# A nanobody interface on the acetolactate synthase small subunit

## The target surface

The binder covers a compact patch on the acetolactate synthase small subunit from Psychrilyobacter, the regulatory partner of an enzyme in branched-chain amino acid synthesis. One side of the patch is a loop and the start of a helix: F96 and K97, then R99, T100, I103 and E107. The other is a strand running from K112 through I113, I114, D115, I116 and S117 to H118 in the loop beyond. Greasy side chains dominate the middle, and charged ones lie around them.

The binder is a nanobody, a single antibody domain that reaches its target mainly through three loops, CDR1, CDR2 and CDR3. The structures and binding outcomes here are all computed: they are a prediction model's reasonable guesses, not measurements.

Target sequence: MREYQVLVIMKDIPGVLSKISGLFSKRGFNINGITSGVSERDGFFRMTISVIGNKKIIEQIKKQVAKLVDVVEVQIFDKERTIKRELILVKIKTDFKTRTELIEVAEIFKGKIIDISHESLIIELIGDLDKIDGFLRLVQKFEVLEISRTGITAMHRGEKQ

Starting nanobody: QVQLQESGGGLEQPGGSLRLSCATSGVTGRLVENGWYRQAPGKQRELVATFFDGVITYYADFVEGRFTISRDNAKNTVYLQMNGLRPEDTAVYYCHALIFDSATGTITQYWGQGTQVTVSS

Predicted starting complex, target first:
């Protein structure tokens, strides 16, 4: 079992997201996340779906999604030739004594401080899964108040689309 | 570009006084926090006193009322009046600022180069 990212390009029309979620729910596919938005092609929607499974499950997903009439493209991202990124916001409880250490941690990971109060701060971090997971493990020693994650967006390297 | 320049350090006797100054220049955003940290040899840097959001002051417990932080907004300068100096106050004192840049929506930390305070025994 491993995590795969599936690209879906579909028509940007009412109800299209419902059709995708309904298919996954009916078939019991294990989704870790969905990131979506308008695509570079006018009238088309780009979705990246993170799924836990094996090759057999992922090929089944590809086949089932491709049968949807409003779907124009389905691909499984190749691990070695894919750029993957996620944005997270993490709110952490601080005080004047502990704040400097936490700011330095954020700087090491190239995160950005986007809000500070006298009892908390918010760090924005963009990165791949290893960077995000490493950061979240490191800040566990602080009192984490909230985490907001976008989910993975992905794109093939080079000229491949 | 933001710059913090400290002055006022030196050598003092126990019970003596020093006044540290930190002039801030190049600030194009909002000054969220401005104050003083210190670092003794072999120790971690620690907060001494700071202003937050222009209205909240904080003093570390070890200050015990001996130090006073103040600010001259016209000169963009923060001061640390240090009275009742003790040998354990010997350290490099650093000016510190947190500045919000509305163009990027981020807060950046800035440090001065430090000024040495030495209290003989």

Residues are numbered sequentially along each chain as shown, not by an antibody scheme.

In the starting model, binder E33 in CDR1 forms a salt bridge with target R99. Binder F52 and Y58 in CDR2 cover F96 and its neighbors, while D61 in the framework pairs with K97. In CDR3, binder L98 meets I103, and I107 lies along the strand, with a backbone-to-backbone hydrogen bond to I113. Each trial below changes the current lead, the best design up to that point.

## CDR3 and the floor of CDR2

Trial 1 makes a single substitution, S to D at position 102. This serine sits in CDR3 and has no steady contact with the target. Introduce the aspartate and what you get is a predicted improvement in binding. The new side chain has no steady contact either, so the contacts do not explain the gain. D102 is carried forward in the current lead.

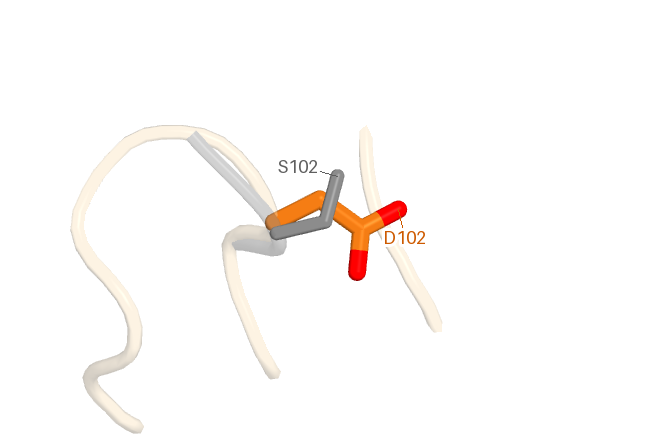
Close-up of S to D at position 102, with the old side chain in gray and the new one in orange; no target residue, which would be blue, is close enough to be drawn. In every panel, a dashed line is a polar contact in that particular model; a bond that most other predictions lack is treated as absent in the text.

Trial 2 combines F to L at position 52 in CDR2 with L to W at position 98 in CDR3. F52 rests against target F96, I116, S117 and H118; L98 touches only I103. The pair probably improves binding, according to the model, and both substitutions join the current lead. L52 keeps F96, S117 and H118 but gives up I116, which W98 now reaches along with I103 and I113. Nearby, binder Q109 exchanges its contact with I103 for a hydrogen bond to E107, and E33 keeps its salt bridge but leaves F96. The broad tryptophan plausibly fills the greasy center better than leucine, though the trial cannot divide the credit between the two changes.

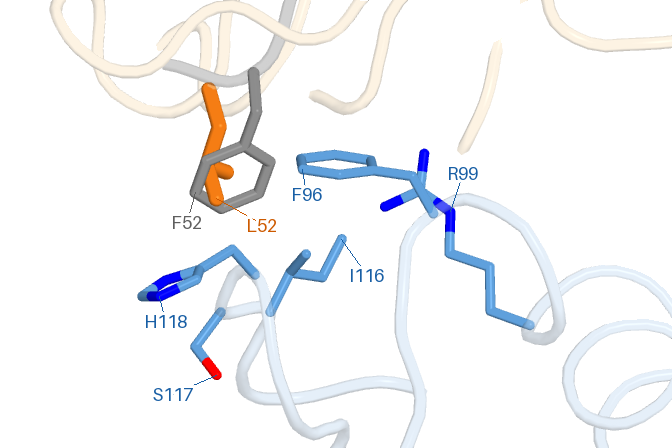
Close-up of F to L at position 52, with target F96, R99, I116, S117 and H118.

Trial 3 makes three substitutions: T to I at position 57 in CDR2, and F to R at position 100 and T to V at position 106 in CDR3. Of the old residues, only T106 has a steady contact, with target K112. Adding all three to the binder should make binding tighter, the model predicts, and they enter the current lead together. V106 still lies against K112, while I57 and R100 have no steady partner. The listed contacts are therefore unchanged at these positions and leave the gain unexplained.

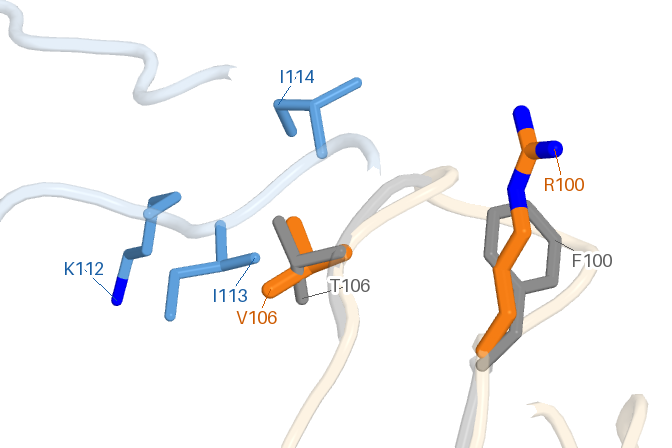
Close-up of T to V at position 106 and F to R at position 100, with target K112, I113 and I114.

## The E107 corner and the F96 to H118 patch

Trial 4 pairs G to T at position 105 with Q to R at position 109, both in CDR3. G105 only grazes target I113 and I114, while Q109 hydrogen-bonds to E107. In the event of this pair, predicted affinity for the target will probably stay put, and the current lead is kept. T105 still grazes I114, and R109 forms a salt bridge with E107. Arginine's positive charge suits the acidic partner, but replacing one polar contact with another appears to bring no net gain in this pairing.

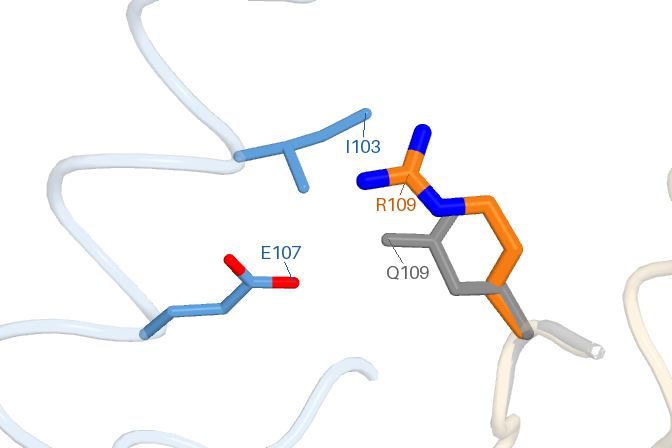
Close-up of Q to R at position 109, with target I103 and E107.

Trial 5 substitutes V to S at position 32 in CDR1, L to Y at position 52 in CDR2 and Q to K at position 109 in CDR3. V32 makes slight contact with target I116, L52 covers F96, S117 and H118, and Q109 holds its hydrogen bond to E107. Introduce these three and what you get is a large predicted decline in binding, so the current lead stands. Y52 gains a hydrogen bond to R99 and reaches I116, but it no longer covers F96. S32 and K109 have no steady contacts. The lost greasy contact at F96 may contribute, although the three effects cannot be separated.

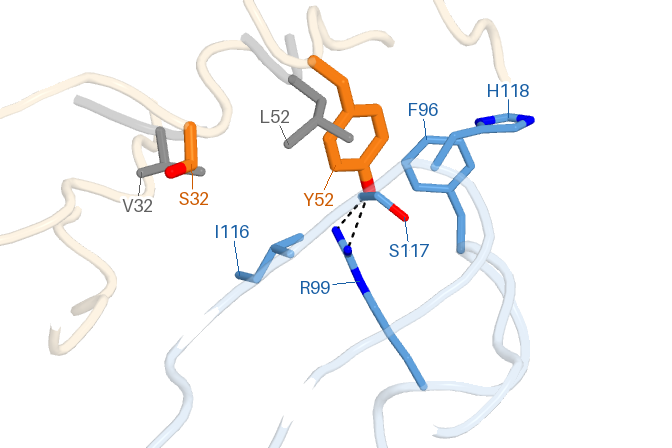
Close-up of L to Y at position 52 and V to S at position 32, with target F96, R99, I116, S117 and H118.

Trial 6 changes two CDR2 residues, L to W at position 52 and Y to N at position 58. L52 covers target F96, S117 and H118; Y58 lies over F96 and K97. The pair probably impairs binding, and by a wide margin in the model's ranking, so neither change is kept. W52 touches I116, S117 and H118 but not F96, and N58 retains F96 while losing K97. Binder T50 also loses F96. The likely cost is a thinner greasy cover over F96, with the blame shared between the two substitutions.

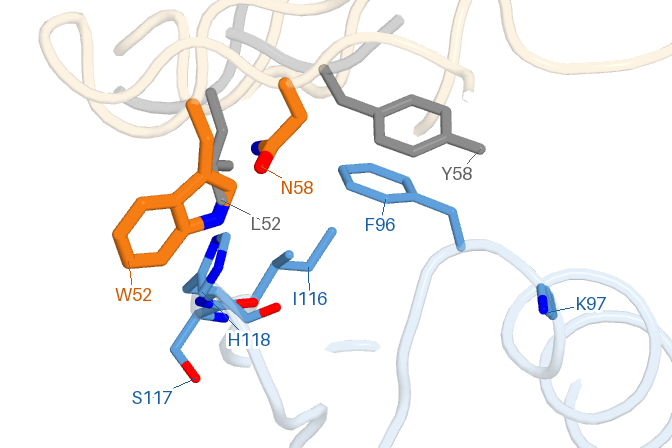
Close-up of L to W at position 52 and Y to N at position 58, with target F96, K97, I116, S117 and H118.

## R99, the greasy center and K97

Trial 7 is a single substitution in CDR1, E to M at position 33. The glutamate forms a salt bridge with target R99. Adding methionine here should make binding much weaker, the model predicts, and E33 stays in the current lead. M33 turns to I116, leaving R99 without its acidic partner. The neighborhood shifts too: binder T50 and L52 lose F96, and H118 is met by I57 instead of I56. Methionine has no charge to offer arginine, which is a plausible reason for the drop.

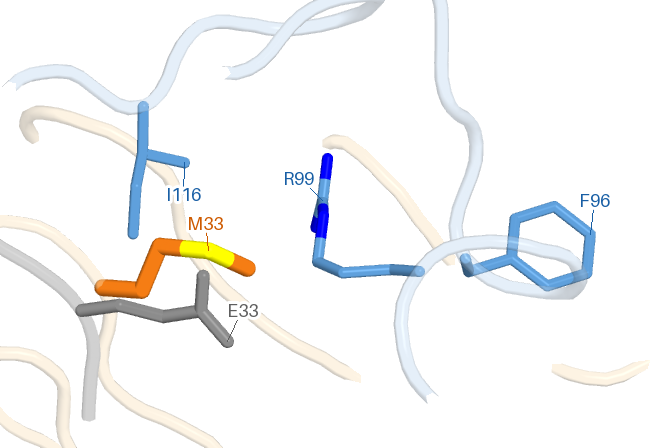
Close-up of E to M at position 33, with target F96, R99 and I116.

Trial 8 makes three CDR3 substitutions: W to V at position 98, G to L at position 105 and Q to R at position 109. W98 spans target I103, I113 and I116, G105 grazes I113 and I114, and Q109 hydrogen-bonds to E107. In the event of this trio, predicted affinity for the target will probably decrease sharply, and the current lead is unchanged. The model cannot settle where the three new side chains lie, so their contacts cannot be read. Valine is much smaller than tryptophan and may leave the greasy center underfilled, but the leucine could also be at fault.

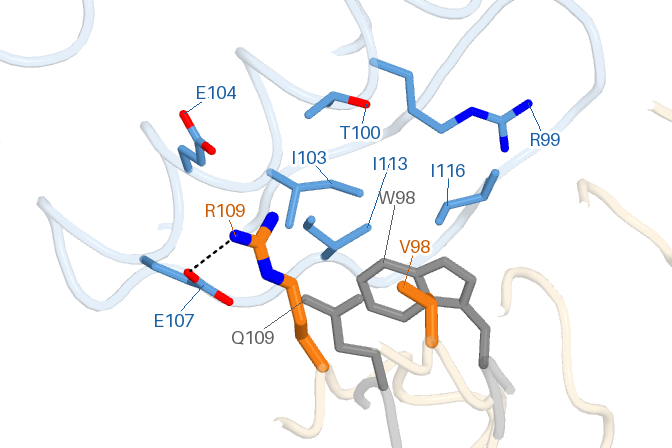
Close-up of Q to R at position 109 and W to V at position 98, with target R99, T100, I103, E104, E107, I113 and I116.

Trial 9 tests Y to N at position 58 in CDR2 by itself. The tyrosine lies over target F96 and K97. Introduce asparagine and what you get is a plain decline in predicted binding, so Y58 remains. N58 still meets F96 but not K97, and binder T50 again loses F96. A small polar side chain probably covers this corner less well than an aromatic ring.

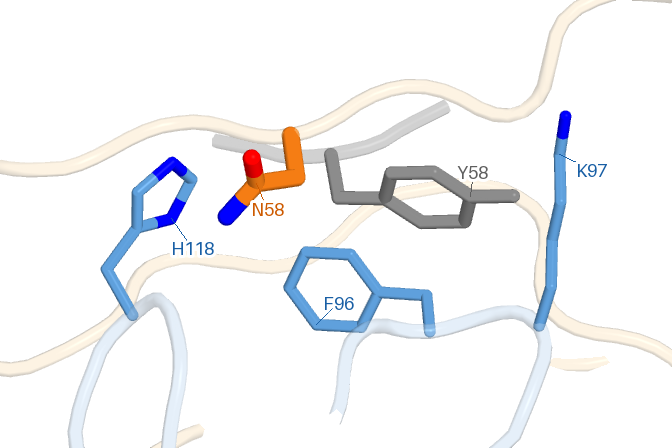
Close-up of Y to N at position 58, with target F96, K97 and H118.

Trial 10 combines Y to I at position 58 in CDR2 with V to M at position 106 in CDR3. Y58 covers target F96 and K97, and V106 lies against K112. The pair probably impairs binding, with a large predicted loss, and the current lead is retained. I58 touches F96 and H118 but not K97, while M106 keeps K112. Elsewhere, the salt bridge between binder D61 and target K97 disappears, L52 leaves F96 and I56 leaves H118. Isoleucine is greasy but lacks the flat ring that lay over K97, which may matter here; the methionine's share is unknown.

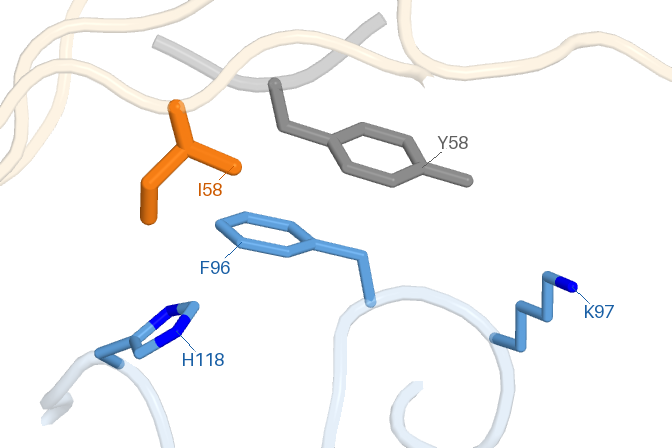
Close-up of Y to I at position 58, with target F96, K97 and H118.

## The strand and the two sides of the patch

Trial 11 substitutes G to I at position 105 and I to F at position 107, both in CDR3. G105 grazes target I113 and I114. I107 covers I113, I114, D115 and I116 and shares a backbone-to-backbone hydrogen bond with I113. Adding both should make binding weaker, the model predicts, and the current lead stays as it is. F107 keeps every listed contact and the backbone bond, I105 still grazes I114, and binder I56 even gains F96. The contacts do not explain the loss; the added bulk may fit poorly.

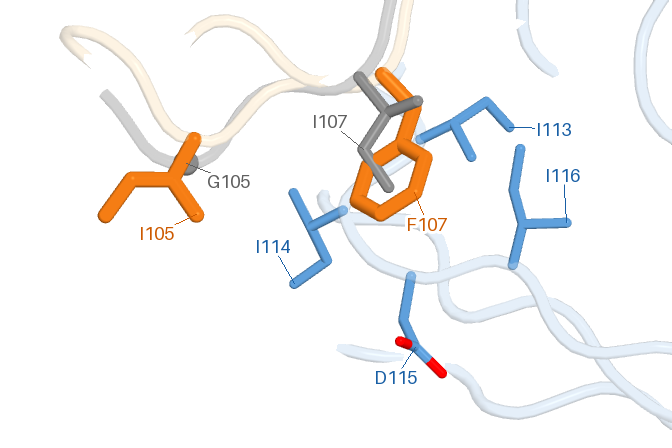
Close-up of I to F at position 107 and G to I at position 105, with target I113, I114, D115 and I116.

Trial 12 changes three loops at once: E to Y at position 33 in CDR1, L to F at position 52 in CDR2 and W to L at position 98 in CDR3. E33 pairs with target R99, L52 covers F96, S117 and H118, and W98 spans I103, I113 and I116. In the event of this trio, predicted affinity for the target will probably decrease by a large amount, and none of it is adopted. Y33 touches R99 without a salt bridge, F52 trades F96 for I116, and L98 reaches only I103. Binder D61 also loses its salt bridge with K97. New contacts from binder Y37 to T100 and from Q109 to I103 and E107 do not appear to compensate for the lost charge pairs and greasy cover.

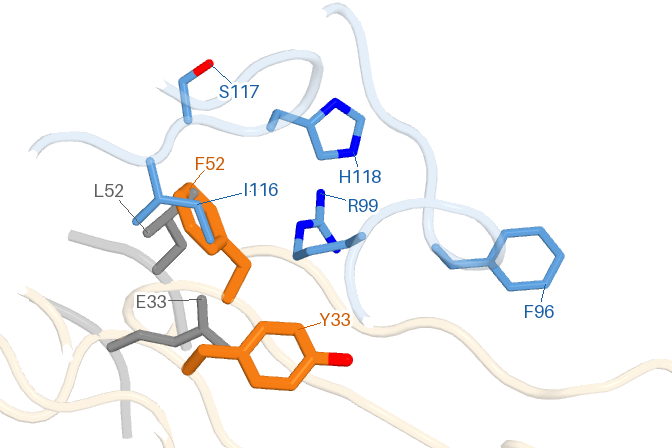
Close-up of L to F at position 52 and E to Y at position 33, with target F96, R99, I116, S117 and H118.

Trial 13 pairs two CDR2 substitutions, L to F at position 52 and Y to L at position 58. L52 covers target F96, S117 and H118, and Y58 covers F96 and K97. Introduce both and what you get is a large predicted decline in binding, leaving the current lead in place. F52 touches I116 and S117, while L58 meets F96 and H118. Binder D61 loses K97, Q109 loses E107 and I56 loses H118. The loss of polar links on both sides of the patch is a likely factor, though either substitution could be behind it.

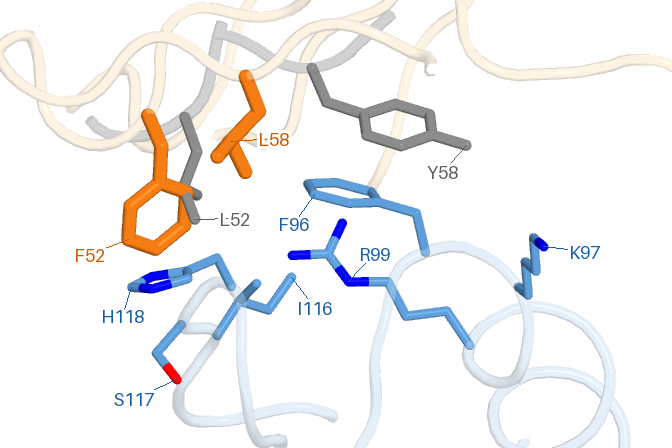
Close-up of L to F at position 52 and Y to L at position 58, with target F96, K97, R99, I116, S117 and H118.

Trial 14 is the single substitution Y to F at position 58 in CDR2. The tyrosine lies over target F96 and K97. The phenylalanine probably makes no difference to predicted binding, and the current lead keeps its tyrosine. F58 holds both contacts. The two side chains differ only by a hydroxyl group, so the ring seems to do most of the work here.

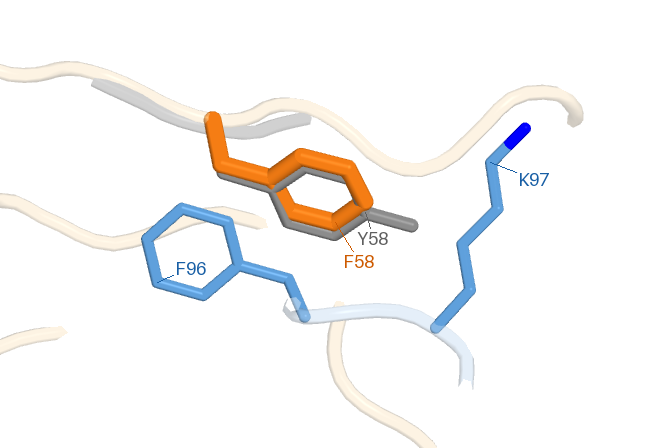
Close-up of Y to F at position 58, with target F96 and K97.

Trial 15 makes three CDR2 substitutions: T to Q at position 50, L to F at position 52 and I to V at position 56. T50 touches target F96, L52 covers F96, S117 and H118, and I56 meets H118. Adding these to the binder should make binding much weaker, the model predicts, and all three are set aside. Q50 and V56 have no steady contact, and F52 retains only H118. The salt bridge from binder D61 to K97 and the hydrogen bond from Q109 to E107 are also gone. F96 loses two of its greasy or compact neighbors at once, a plausible cause that cannot be pinned on one change.

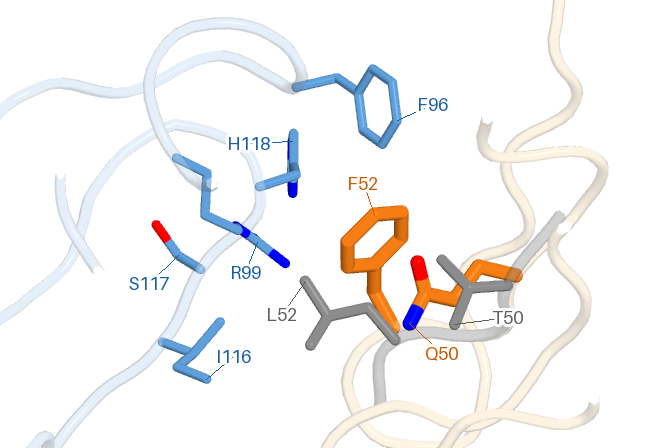
Close-up of L to F at position 52 and T to Q at position 50, with target F96, R99, I116, S117 and H118.

Trial 16 tests W to L at position 98 in CDR3 alone. The tryptophan spans target I103, I113 and I116. In the event of this substitution, predicted affinity for the target will probably decrease greatly, and W98 stays. L98 reaches only I103. Binder Q109 turns from E107 to I103, I107 loses I114 and I56 loses H118, while Y37 gains a hydrogen bond to T100. Leucine is greasy but smaller, and it probably cannot bridge the helix and the strand as tryptophan does.

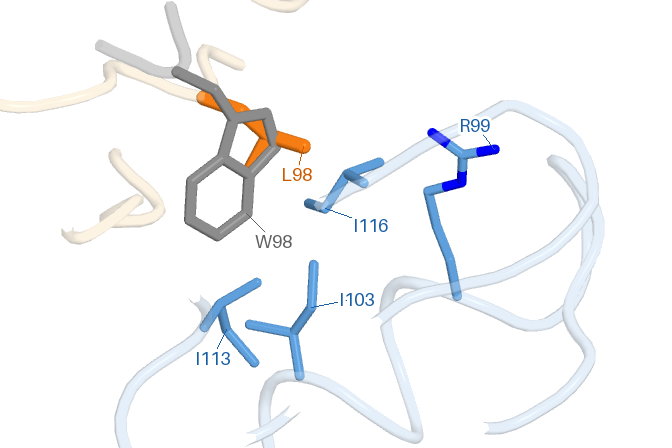
Close-up of W to L at position 98, with target R99, I103, I113 and I116.

## The resulting interface

The overall best design is the lead established in trial 3. It carries D102, L52, W98, I57, R100 and V106, and its predicted binding is far better than that of the starting nanobody. The model is moderately confident in its interface.

Final nanobody: QVQLQESGGGLEQPGGSLRLSCATSGVTGRLVENGWYRQAPGKQRELVATFLDGVIIYYADFVEGRFTISRDNAKNTVYLQMNGLRPEDTAVYYCHAWIRDDATGVITQYWGQGTQVTVSS

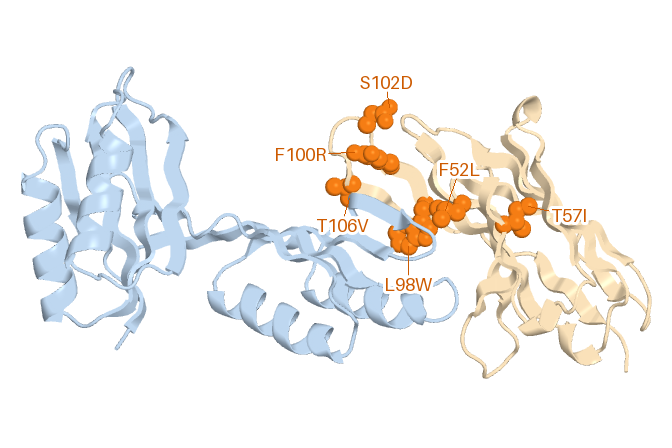
The whole final complex, with the target in pale blue, the binder in pale orange and the side chains that differ from the start shown as orange spheres.

## What this target wants from a binder

The predictions favor a large aromatic side chain at binder position 98, where tryptophan joins I103 on the helix to I113 and I116 on the strand. Leucine alone is predicted to be far worse, and valine fares badly in combination. Position 58 also favors an aromatic ring, over F96 and K97. Tyrosine and phenylalanine are predicted to be equivalent there, asparagine is worse by itself, and isoleucine and leucine appear only in weaker combinations.

Position 33 favors an acid facing R99: methionine alone is costly, and tyrosine appears in a poor combination. D61 offers a similar match to K97, and its salt bridge is absent from several of the weaker designs, although the residue itself is never varied.

At position 52, leucine is the favored choice for covering F96. Tyrosine, tryptophan and phenylalanine all lose that contact when they replace it, but always alongside other changes, so the preference is likely rather than proven. Position 109 does well with a polar group that can reach E107; glutamine serves, and arginine is tolerated when paired with T105. I107 is best left alone along the strand, since phenylalanine, tried only together with I105, is predicted to be weaker.

The predictions advise against shrinking W98, removing the charge at E33 or replacing the ring at position 58. They also show the limits of reading contacts: D102 helps in the model without touching the target, and keeping every listed contact, as F107 does, does not guarantee equal predicted binding.